# Editing a minibinder against a TerD domain-containing protein

The target is a TerD domain-containing protein: MELNLSKDTLMLDLTKVSPSLTRLRGALNWELHPMASKGHEFDLDIFMFLTSNGSIQGDMKNVCFFNNKDCYNGAVVLPRDNRNGADTAGQDDEEIFVEIGKIPAHIDKVEHFVFLHDAVTRQQDLSMISGGSFKLYDQDNKLLAEYKLQQFVNHTALHVGTLQRTADGWGFQPMGESAAANPNQVLQAFA

The starting binder is an 84-residue minibinder: VSESGIRGKVARLMNAPPSEAPKTARLIAFFEQDENPPDRDLDRLVVFARDALEEMENLGDPPEEIERMRAALERLERLQRERQ

The two are predicted to dock like this:
């Protein structure tokens, strides 16, 4: 079943749908309108914020991104070798890995964000995206959910969703909310 | 309710007084690290550092911290130029 990437979509109870879940893989794919990205590549940068009560506690070790690709010894990881060619830059293949059992006990949420790289300079925004999806897989590549990207406005940051502790385990709340913000502005909101 | 998402969090940040801003010392130290990232990651780091400096100036952070951040950015930009 295809769902919407929206805060109005019901949270996925990961513990119920995958009781043996050890590794969650998030895969973001997108397509651009024809002629949308003239002159510059369209690059989405993934930022994951590991928070305790809405805060990274002022510590960049809790932010997983291009310059800190492995948090807590494999708990949250961005792959190092998936993007080696310029001809695939800005493609719809971005991946996020989470080892559920490695998340420290005090971390209660893993916030999933993407930011359009250097958007003001490149004169780009998320409305250039014509479609795509965010998919969640377990360690055996079983598809757990597929969230359809909605149409965006002239924004540069996307809150993809929130992986969060629940009473019985873990859940994923799709969000799909956007804003005109750079990574520093969002990082400060979680600081 | 609409203020509970990313848009609400960013709006609150832009209106908050600087004393409510998160502590910047660890962010500055992060940019002062002597790293040798791949060219694509260095380009991203330069943009991130530039945006950080601009945000610090907009929030009115202490001048000493702004100058540390500026020096860190200049080092990264120099490294970027040396690779071209």

The site spans a helix near the target's C-terminus, several strands and the loops around them. At the start, binder helix 1 lies against target residues including F113, A179, V186 and F190. Helix 2 meets the target's D59, M60, F65 and N67, while helix 3 reaches from the target's acidic D43 and D45 to its N182, P183 and N184.

All the structures and binding outcomes here are computed by a model, and none is measured. Each design makes one edit to the parent sequence, meaning the best design up to that point.

## P37→F

Per the model, binding after P37→F moves neither up nor down relative to the parent sequence. The proline sits in a binder loop and has no lasting contact with the target, and the phenylalanine only grazes target N67. A large hydrophobic ring usually helps by being buried, and this loop seems to offer little chance of that. The edit is dropped.

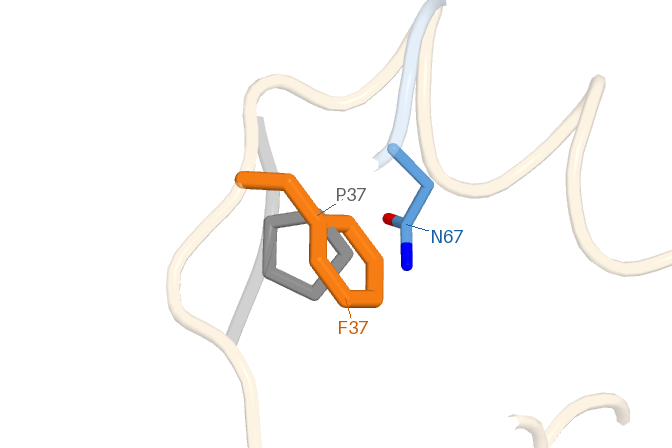
P37→F is shown beside target N67, with the old side chain in gray, the new one in orange and the target residue in blue. These views use one predicted model apiece and draw its polar contacts as dashes; the description keeps to bonds found in a majority of the models.

## F48→I

The model says F48→I greatly weakens the interface with the target. In the parent sequence, this helix 3 ring rests against target M60, F65, P183 and N184, linking separate stretches of the target chain.

The edited binder cannot be placed reliably, so there are no new contacts to compare. Isoleucine is also hydrophobic, but it is smaller and branches near the backbone, and it probably cannot fill the space of the flat ring. F48 stays.

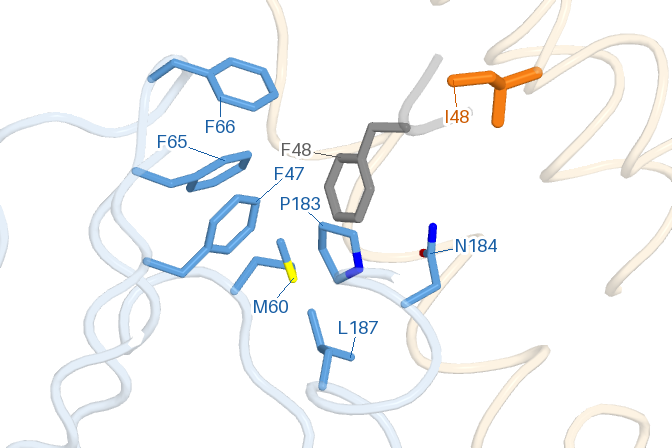
F48→I is laid onto the parent's pose, among target F47, M60, F65, F66, P183, N184 and L187.

## R7→F

Against the parent sequence, R7→F is predicted to bind more strongly. The arginine, in helix 1, touches target H155 and A179 and hydrogen-bonds to the backbone of S178. Phenylalanine gives up that bond but meets a broader patch of the target: F113, A157, H159, E177, S178, A179 and V186.

Much of this patch is aromatic or aliphatic, which likely suits a ring better than a charged group. Nearby, binder I6 trades its contacts with target E177, A179 and V186 for one with F190, and binder K9 gains a hydrogen bond to the backbone of target A189. The edit is carried forward.

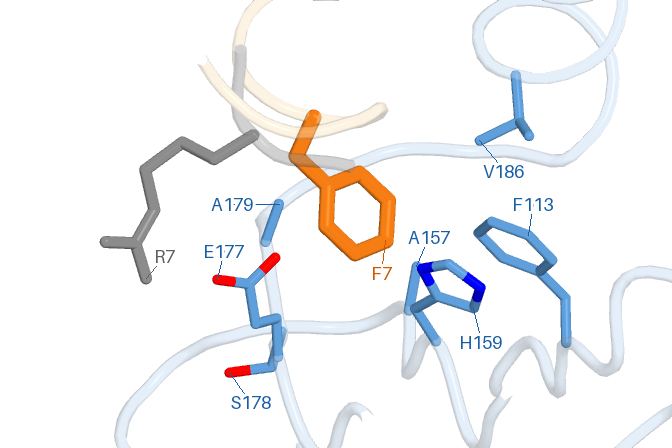
R7→F is shown with target F113, A157, H159, E177, S178, A179 and V186.

## E55→D

Introducing E55→D into the binder increases its predicted affinity for the target. From helix 3, the glutamate hydrogen-bonds to target Q185. Aspartate bonds to target N182, N184 and Q185 and also rests against Q185, while binder A52 comes into contact with target N184.

The charge is the same and the side chain is one methylene shorter, so the gain probably comes from geometry. The shorter reach appears to put the carboxylate among the hydrogen-bond donors at the start of the target's helix. D55 joins F7 in the parent sequence.

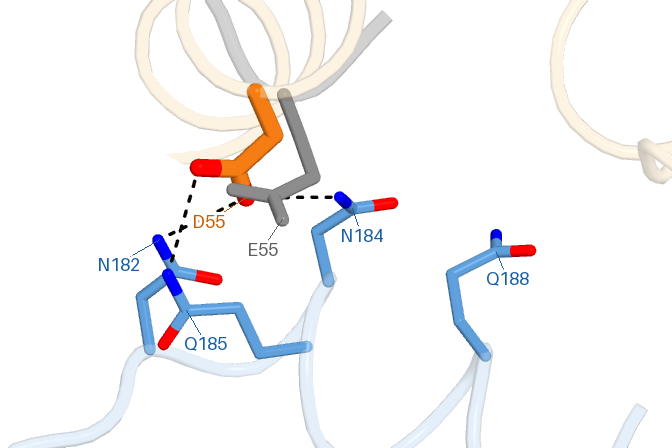
E55→D is shown with target N182, N184, Q185 and Q188.

## F7→L

Carrying F7→L, the binder forms a modelled interaction that is weaker than that of the parent sequence. Leucine still touches target F113, E177, S178 and A179, but loses the ring's contacts with A157, H159, A181 and V186. Elsewhere, a hydrogen bond from binder E35 to target N67 also disappears. A hydrophobic side chain evidently needs enough breadth to cover this patch, and F7 is retained.

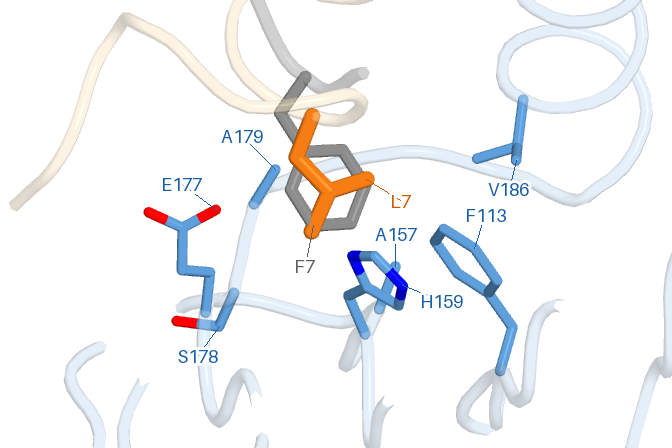
F7→L is shown against target F113, A157, H159, E177, S178, A179 and V186.

## R26→F

Per the model, R26→F moves binding upward from the parent sequence. This helix 2 arginine forms a salt bridge with target D59 in the starting design, but in the current parent it only lies against G58. Phenylalanine keeps that contact and adds target I56, M60, L187 and A191.

All the new partners are nonpolar, so the ring plausibly covers a hydrophobic surface that arginine leaves unused. Polar contacts shift too: binder D41 swaps a salt bridge with target K69 for a hydrogen bond to N67, and binder E35 loses its bond to that asparagine. F26 is carried forward with F7 and D55.

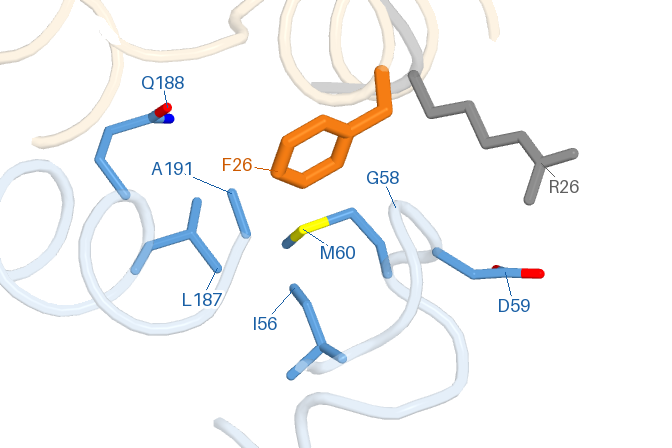
R26→F is shown with target I56, G58, D59, M60, L187, Q188 and A191.

## N58→R

Set against the parent sequence, N58→R comes out about equivalent in predicted binding. The asparagine, in helix 3, makes no consistent contact, and the longer arginine just brushes target Q185. The position seems too peripheral for the extra length and charge to matter, so the parent keeps N58.

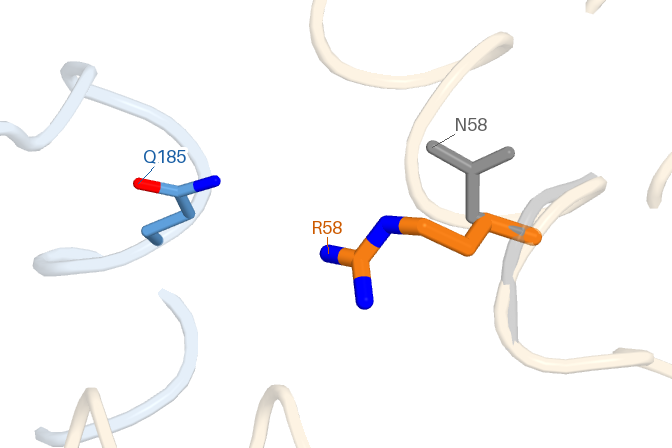
N58→R is shown near target Q185.

## F26→L

Introducing F26→L decreases the binder's computed affinity. Leucine touches target G58, D59 and M60, but no longer reaches I56, L187 or A191. Binder L27 picks up target N184, and binder D41 switches from target N67 back to K69.

As at binder position 7, leucine keeps the hydrophobic character but covers less ground. The ring's advantage may be that it spans from the target's M60 loop to its C-terminal helix. F26 stays.

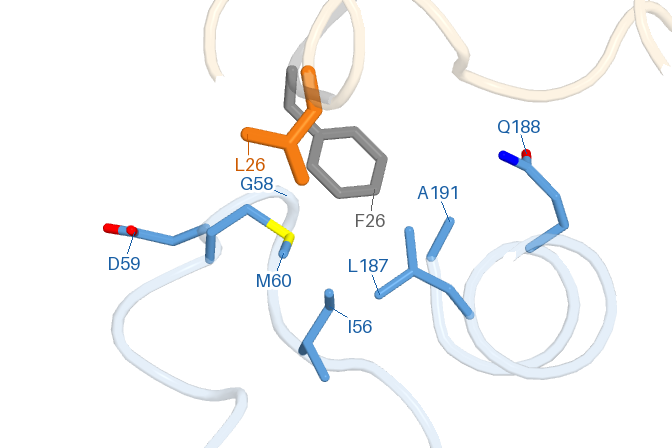
F26→L is shown among target I56, G58, D59, M60, L187, Q188 and A191.

## A21→R

With A21→R, the binder's predicted interaction roughly matches that of the parent sequence. The alanine lies in a loop with no stable target partner, and arginine makes only glancing contact with target Q188. Binder P22 and F48 gain contacts with target A191 and L187, respectively, without a clear benefit. The edit is not kept.

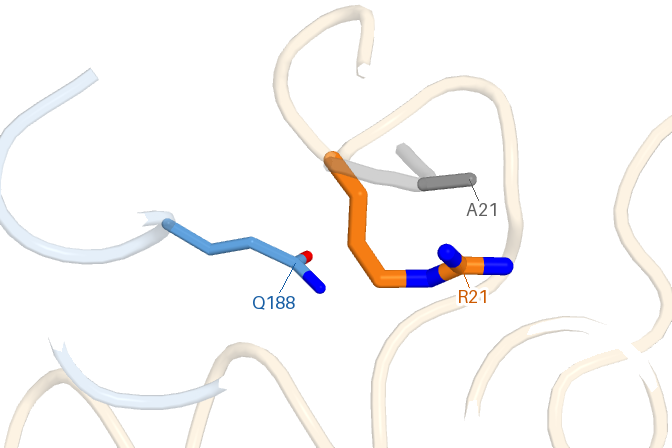
A21→R is shown near target Q188.

## D34→I

Modelled binding after D34→I stays about level with the parent sequence. Both side chains skim target N67 from a binder loop, and binder D41 loses its hydrogen bond to that residue. That an acid and a hydrophobe fare alike suggests this position contributes little. The parent is unchanged.

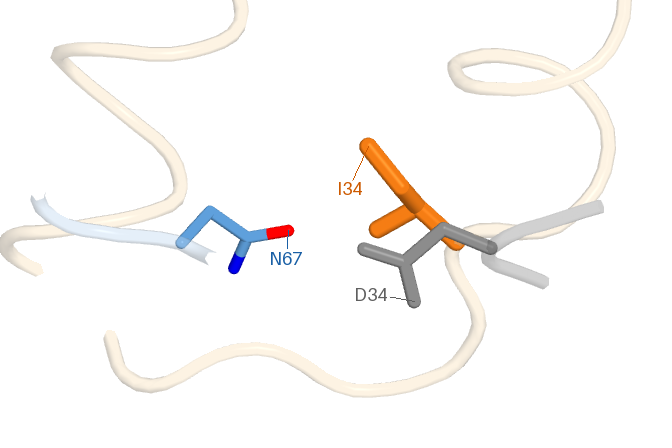
D34→I is shown beside target N67.

## F30→Y

The model says F30→Y leaves the interface about as strong as before. In helix 2, phenylalanine lies against target M60, F65 and N67. Tyrosine keeps the M60 and F65 contacts and hydrogen-bonds to both the backbone and the side chain of N67.

Binder R40 and D41 gain salt bridges with target D43 and K69, while D41 loses its bond to target N67. The new polar contacts may only repay that loss and the cost of shedding water. F30 remains.

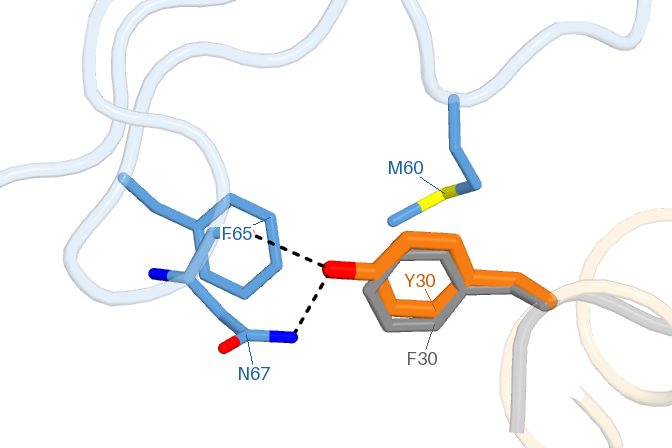
F30→Y is shown with target M60, F65 and N67.

## D41→E

D41→E and the parent sequence are about equivalent in the prediction. The aspartate, in helix 3, touches target F66 and N67 and hydrogen-bonds to N67. Glutamate keeps the bond and reaches target K69 for a salt bridge, but gives up the packing. Binder R40 also pairs with target D43. This looks like an even trade, and D41 stays.

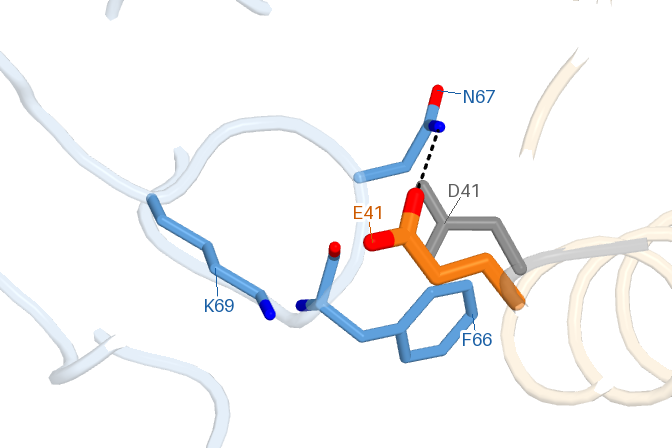
D41→E is shown with target F66, N67 and K69.

## P22→G

Introducing P22→G leaves the expected affinity essentially unchanged. Neither the parent's proline nor the glycine holds a regular contact with the target. Glycine allows far more backbone motion than proline, but this binder loop appears to tolerate either. The edit is set aside.

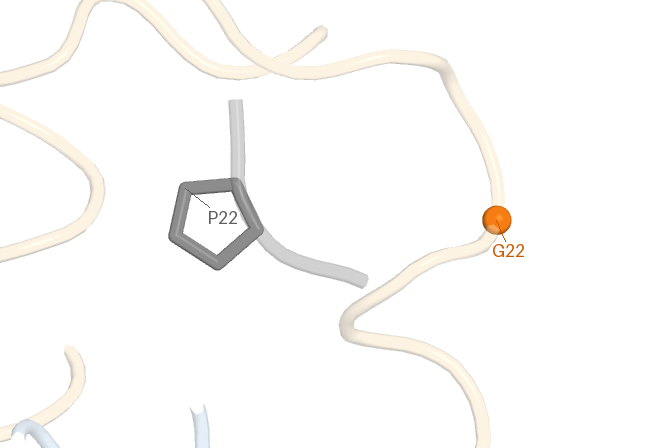
P22→G is shown with the parent binder laid onto the new pose and no target residue close enough to draw.

## K9→A

Carrying K9→A, the binder is predicted to hold the target about as well as the parent sequence does. The helix 1 lysine leans on target A189 and hydrogen-bonds to its backbone, whereas alanine hardly reaches it. The bond seems to be worth little, perhaps because it ties down a flexible side chain that water could satisfy just as well. The parent keeps K9.

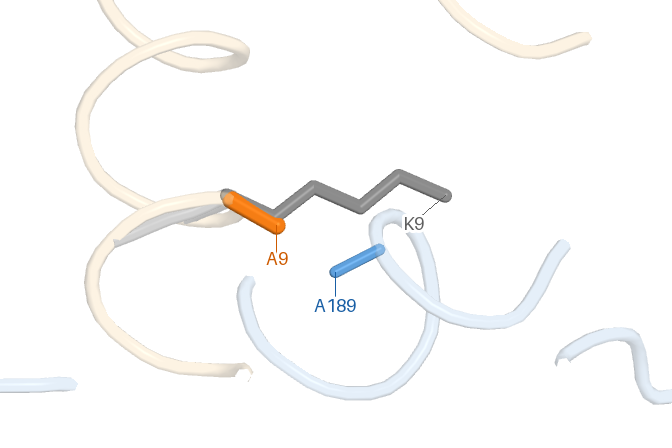
K9→A is shown beside target A189.

## F7→S

Per the model, binding after F7→S moves downward relative to the parent sequence. Of the whole target patch under the ring, serine touches only A179. Binder I6 regains target V186, which does not make up the difference. Serine is small and polar, and its result, like those for leucine and arginine, suggests that this spot prefers broad aromatic packing. F7 stays.

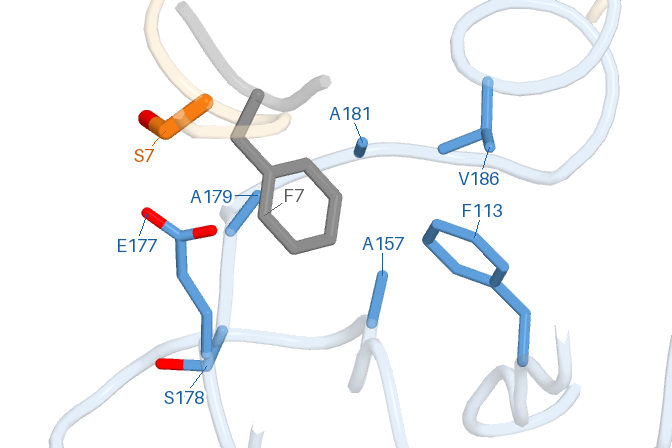
F7→S is shown with target F113, A157, E177, S178, A179, A181 and V186.

## R7→F, R26→F and E55→D together

The best design overall combines these three edits and is predicted to bind far better than the start.

Its sequence is: VSESGIFGKVARLMNAPPSEAPKTAFLIAFFEQDENPPDRDLDRLVVFARDALEDMENLGDPPEEIERMRAALERLERLQRERQ

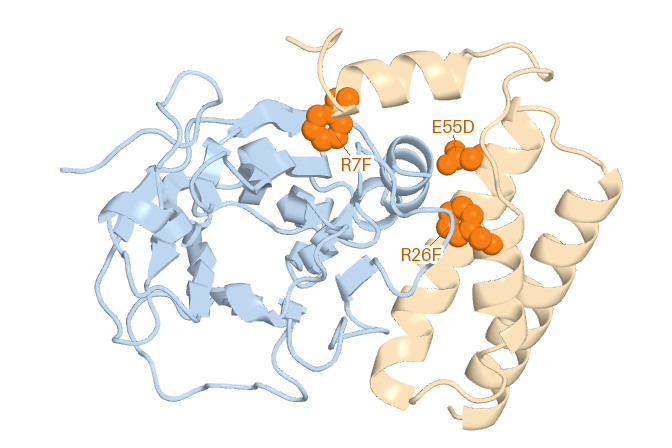
The whole final complex is shown with the target in pale blue, the binder in pale orange and the side chains changed by R7→F, R26→F and E55→D as orange spheres.

## What this target wants from a binder

The predictions favor an aromatic anchor on each binder helix. F7 covers the target patch around F113, H159 and A179, F26 spans target I56, M60 and L187, and F48 sits against target F47, F65 and P183. They also favor a short acid at binder position 55, where aspartate bonds to target N182, N184 and Q185.

Binder position 30 accepts phenylalanine or tyrosine, and position 41 either acid. Binder R44 pairs with target D43 and D45, though no edit tests its importance. The edits at binder positions 9, 21, 22, 34, 37 and 58 make little predicted difference.

What the predictions discourage is replacing the anchor rings, even with another hydrophobe. Arginine or leucine at binder position 7 or 26 falls short of phenylalanine, as does serine at 7, and isoleucine at 48 brings the largest computed loss.